# Designing a minibinder for the Gelidium chromophore lyase CpcS/CpeS

Target sequence: MRYIFMLNLNFFLEKLKGKWHSHQTIYFISSKKVKNYKNIVTLNDDYFEKENGNKYHVLHTIDEKFIDGNFIYSYIILSNNCIKISSESKLDNIKYIEYMYFINQNLRISITYLINIQKRLAVSFNSYIKQASYLS

Starting binder sequence: MLSEKDQEELEELEEAMEEFVEEHIGDGYGEYFKKAGYTPEQIKKILELILSLFFKVLEKMFEE

All structures and binding effects here are predictions from computer-modelled interfaces, not measurements.

## Variant 1: Y32G+I46R

The binder's Tyr32, in helix 1, rests on target His23, and its Ile46, in helix 2, on target Leu107. Is Y32G+I46R expected to keep, gain or lose binding?

It is likely to lose a great deal, and no reliable pose emerges. Removing a ring and placing a charge against leucine could each be responsible. The starting design remains the running best.

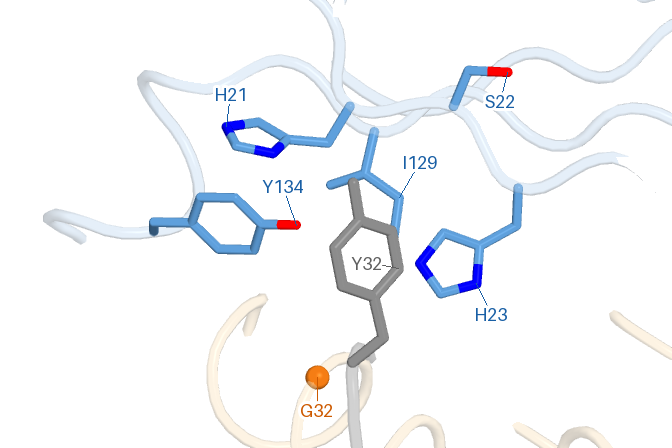
Y32G near target His23 and Ile129, with the old side chain gray, the new orange and target residues blue. Only one of the repeated predictions is pictured each time, with dashes for its possible hydrogen bonds; the text follows the consensus of the predictions, so the two can differ.

## Variant 2: Y32E+F33K

Next to Tyr32, the binder's Phe33 covers target Leu107 and Ile129. Should Y32E+F33K be avoided?

Yes, predicted binding drops sharply, and the binder cannot be placed with confidence. Two charged side chains probably make poor cover for this hydrophobic patch.

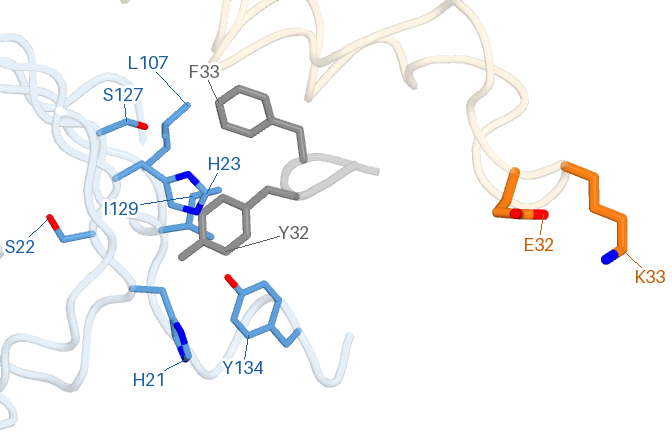
Y32E+F33K near target His23, Leu107 and Ile129.

## Variant 3: G28E+Y29N

In helix 1, Gly28 has no lasting target contact, while Tyr29 hydrogen-bonds to the backbone of target His23 and lies against His23, Phe125 and Ser127. Would I regret ordering G28E+Y29N?

No, modelled binding improves, and this becomes the running best. Neither new residue holds a contact, but binder His24 now hydrogen-bonds to target His23, and binder Val21 meets target Phe125. Removing the bulky tyrosine may let these neighbors settle in.

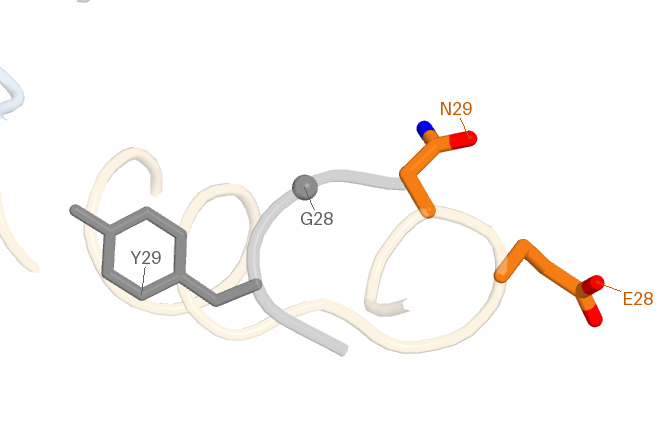
The G28E+Y29N site, with no target residue close enough to draw.

## Variant 4: H24K+F62L

The binder's His24 now hydrogen-bonds to target His23, Thr25 and Ser127 and touches Phe125. Phe62, ending helix 2, leans on target Arg120. What is H24K+F62L expected to do to binding?

A large loss is likely, with no trustworthy pose. Lysine may fail to reproduce histidine's hydrogen bonds, or leucine may suit arginine less than a ring does.

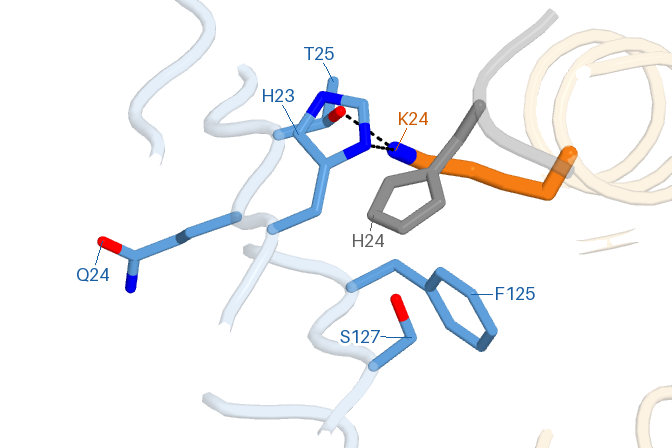
H24K beside target His23, Thr25, Phe125 and Ser127.

## Variant 5: K34Y+L58N

The binder's Lys34, in helix 1, makes no consistent target contact, while Leu58, in helix 2, touches target Val123. Is K34Y+L58N one to avoid?

Yes, computed binding falls steeply and the pose becomes uncertain. Polar asparagine is a poor partner for valine, though the tyrosine may share the blame.

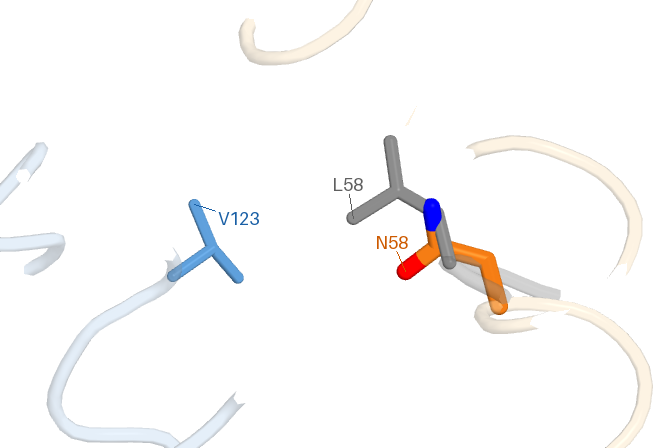
L58N beside target Val123.

## Variant 6: H24R+F33L

The binder's His24 bonds to target His23, Thr25 and Ser127, and its Phe33 sits on target Leu107. Is H24R+F33L an order I'd regret?

No, it improves predicted binding and becomes the running best. Arg24 keeps histidine's partners and adds a hydrogen bond to the His23 backbone. Leu33 still covers Leu107, and binder Glu28 now bonds to His23. Arginine's flat, donor-rich tip plausibly suits this site, though neither swap is tested alone.

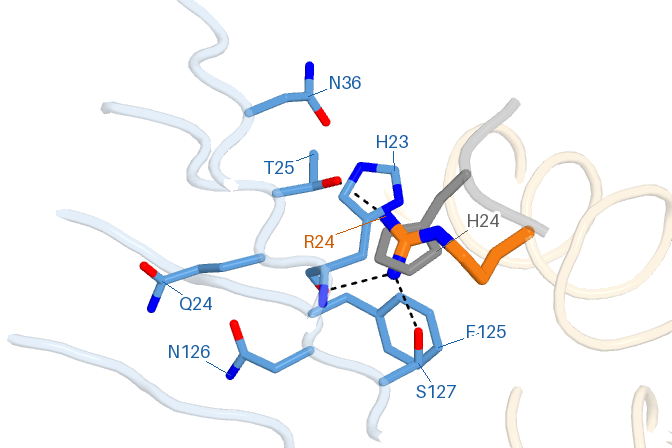
H24R among target His23, Thr25, Phe125 and Ser127.

## Variant 7: M17F+Y32K

In helix 1, Met17 touches target Tyr27 and Val123. Tyr32 now hydrogen-bonds to target Asn104 and nestles against Asn106, Leu107 and Ile129. Is M17F+Y32K predicted to keep, gain or lose binding?

It probably loses heavily, and no convincing pose is found. A rigid ring may not fit where flexible methionine does, and lysine lacks tyrosine's broad packing face.

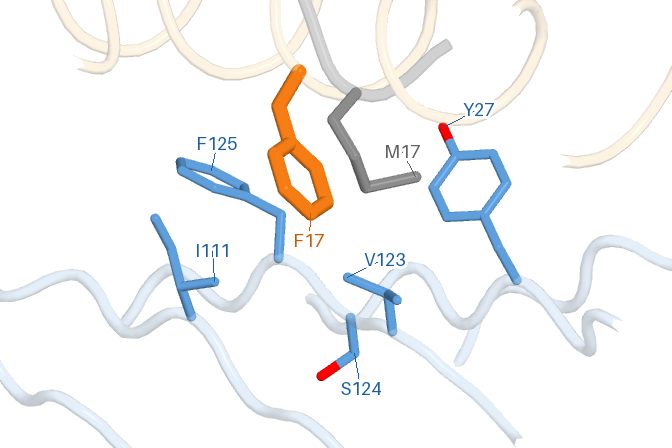
M17F near target Tyr27, Val123 and Phe125.

## Variant 8: R24E+I50W

The binder's Arg24 bonds to target His23, Thr25 and Ser127, while Ile50, in helix 2, fits against target Ile103, Ile109 and Phe125. Should I steer clear of R24E+I50W?

Yes, modelled binding is far weaker, without a dependable pose. Glutamate cannot donate arginine's hydrogen bonds, and tryptophan may be the wrong shape for isoleucine's place.

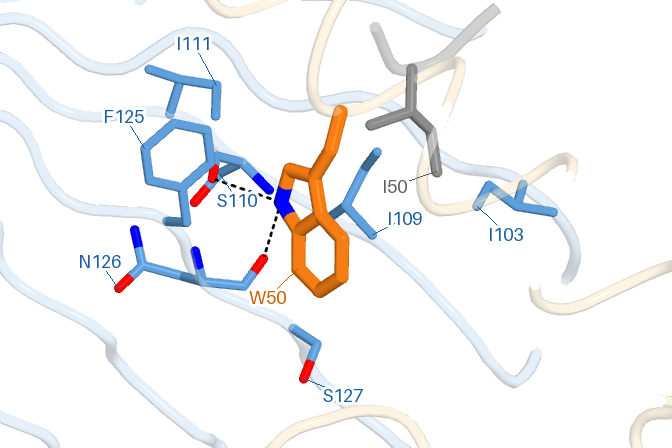
I50W near target Ile103, Ile109 and Phe125.

## Variant 9: E28T+F54Y

The binder's Glu28 hydrogen-bonds to target His23 and forms a salt bridge with target Lys38. Phe54, in helix 2, contacts target Ile111 and Phe125. Would ordering E28T+F54Y be a mistake?

Probably, as predicted binding gets much worse. Thr28 loses His23 and only grazes Lys38, while Tyr54 keeps both partners. The lost polar contacts are a likely cause, though a hydroxyl in hydrophobic surroundings could also hurt.

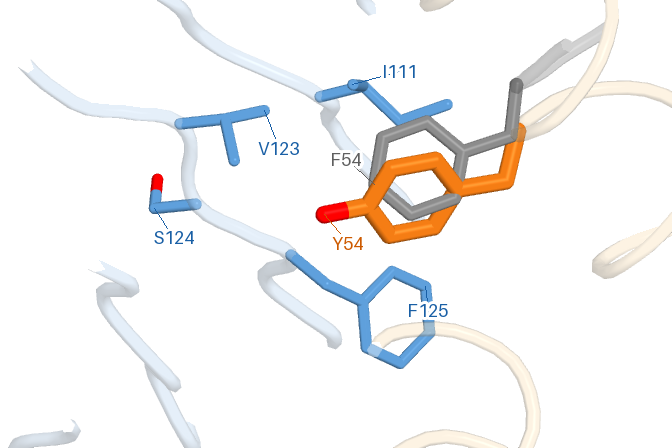
F54Y against target Ile111 and Phe125.

## Variant 10: M17Y+R24M

The binder's Met17 lies on target Tyr27 and Val123, and its Arg24 bonds to target His23, Thr25 and Ser127. How is binding expected to respond to M17Y+R24M?

It is likely to fall a long way, and the pose is unresolved. Methionine cannot supply arginine's hydrogen bonds, and a ring at 17 may again crowd the interface.

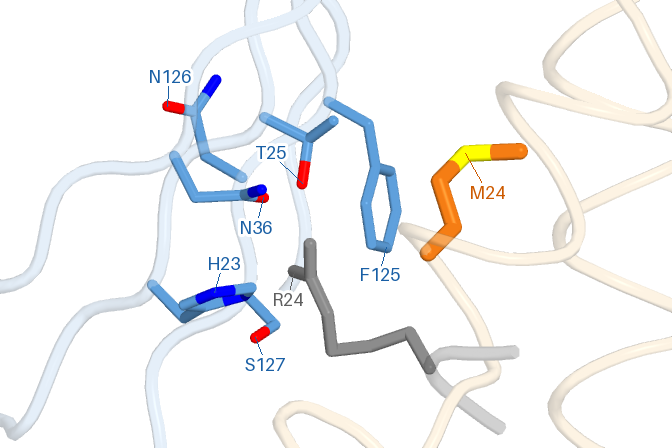
R24M near target His23, Thr25 and Ser127.

## Variant 11: E28R+Y32F

The binder's Glu28 pairs with target His23 and Lys38, while its Tyr32 bonds to target Asn104 and touches Asn106, Leu107 and Ile129. Is E28R+Y32F best avoided?

Yes, computed binding drops greatly. Arg28 holds no contact and Phe32 keeps only Ile129, although binder Ile46 and Lys60 pick up target Leu107 and Tyr99, respectively. Reversing the charge near Lys38 and deleting the hydroxyl that reaches Asn104 probably outweigh those gains.

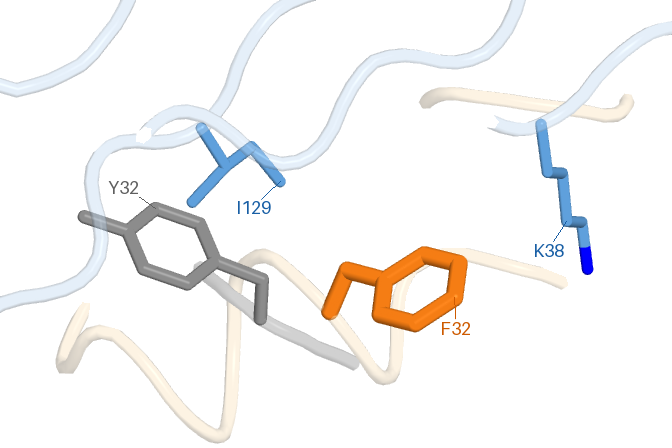
Y32F near target Lys38 and Ile129.

## Variant 12: A36Y

The binder's Ala36, late in helix 1, has no persistent target contact. Is A36Y something I'd regret ordering?

Probably, since predicted binding is much poorer and no credible pose remains. This lone swap suggests too little room for a large ring near target Leu107 and Ile129.

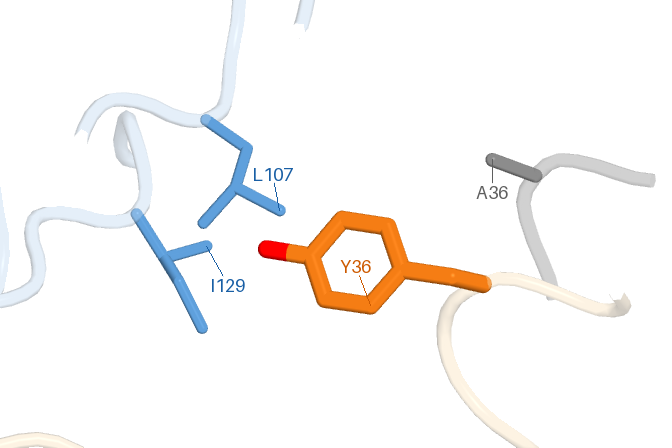
A36Y near target Leu107 and Ile129.

## Variant 13: E12I+K60I

Glu12, in helix 1, forms a salt bridge with target Lys32, and Lys60, in helix 2, just brushes target Tyr99 and Tyr113. Is E12I+K60I expected to keep, gain or lose binding?

A large loss is likely. Ile12 touches target Tyr27 and Lys32, and Ile60 touches target Ile97, Tyr99 and Tyr113, but the binder shifts. Its Glu8 takes over the salt bridge, while Leu13, Met17 and Phe20 lose contacts with target Ile29, Val123 and Tyr27, respectively. The added packing seems to come at the expense of the overall fit.

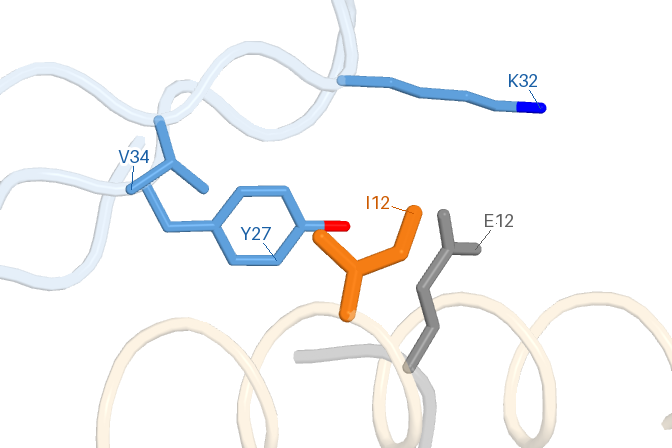
E12I near target Tyr27, Lys32 and Val34.

## Variant 14: E9R+F62L

Target Arg120 forms a salt bridge with Glu9 of helix 1 and touches Phe62 of helix 2. Should E9R+F62L be avoided?

Yes, modelled binding drops severely, leaving no clear pose. Arg9 would probably repel Arg120, but F62L also appears in variant 4 and may contribute to both losses.

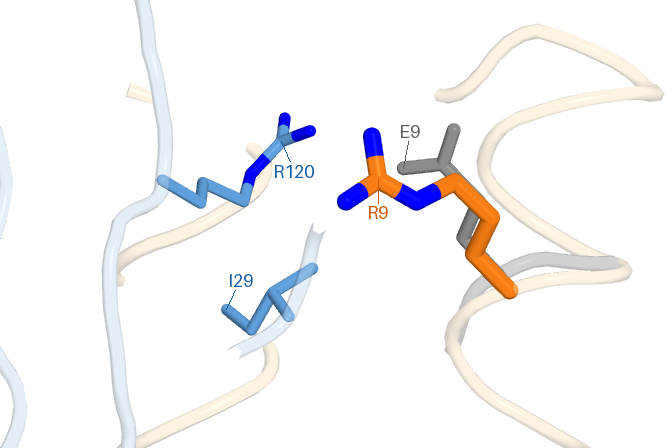
E9R near target Ile29 and Arg120.

## Variant 15: F20V

Phe20, in helix 1, spreads over target Thr25, Tyr27 and Val34. Would I be sorry to have ordered F20V?

No, predicted binding improves, making this the running best. Val20 keeps Thr25 and trades the other two partners for Phe125, while binder Asn29 reaches target Leu107. The smaller side chain may let the helix sit closer to the target's strands.

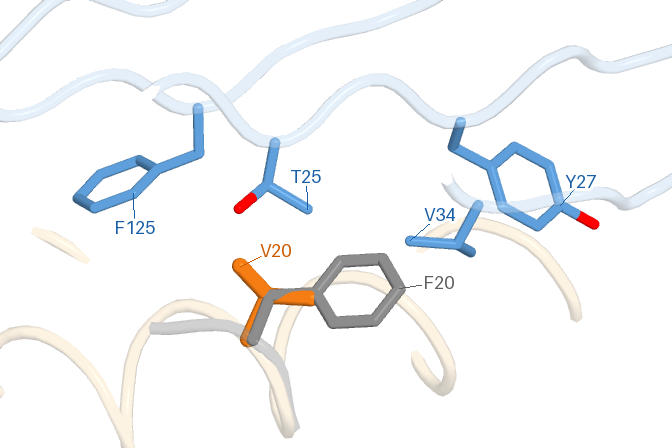
F20V among target Thr25, Tyr27, Val34 and Phe125.

## Variant 16: I25V+I50L

Ile25, in helix 1, skims target Ile103, Ile109 and Phe125, which Ile50 in helix 2 contacts more fully. Is binding predicted to hold, rise or fall with I25V+I50L?

It is likely to fall sharply, with no secure pose. The contacts do not explain so large a loss from such mild swaps, though precise shape may matter here.

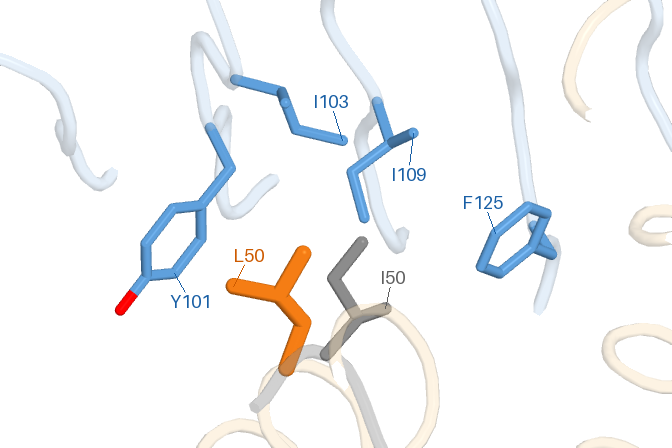
I50L near target Ile103, Ile109 and Phe125.

## What this target wants from a binder

The best design is variant 15, carrying F20V, H24R, G28E, Y29N and F33L. It has a confidently modelled interface and is predicted to bind far better than the start.

Final binder sequence: MLSEKDQEELEELEEAMEEVVEERIGDENGEYLKKAGYTPEQIKKILELILSLFFKVLEKMFEE

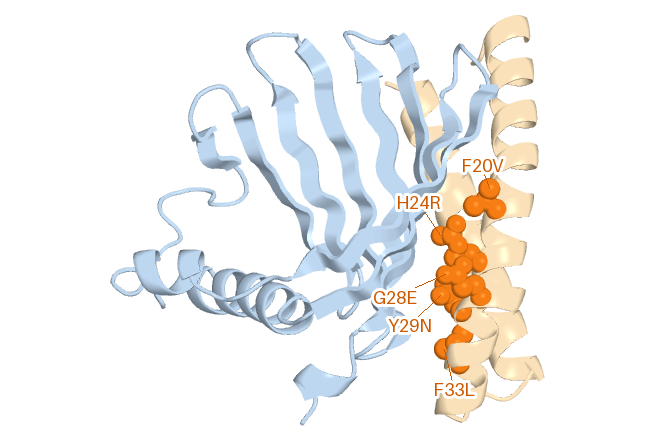
The final complex, with the target pale blue, the binder pale orange and changed side chains as orange spheres.

The predictions favor hydrophobic cover for the target's strands: binder Met17 on Tyr27, compact Val20 and Val21 on Phe125, and Leu33 on Leu107. Helix 2 adds Ile50, Phe54, Val57, Leu58 and Met61 across the target's face from Tyr99 to Phe125.

They also favor specific polar partners: binder Arg24 for target His23, Thr25 and Ser127, Glu28 for His23, and Tyr32 for Asn104. Acidic binder residues at 6, 9 and 12 complement target Arg120 and Lys32.

The clearest things to avoid are bulky rings at binder position 36 and, less severely, at 20. Paired swaps also caution against rings at 17, lysine, glutamate or methionine at 24, charge reversals at 9 or 28, and replacing Tyr32, Ile50 or Phe62, though none of these is tested alone.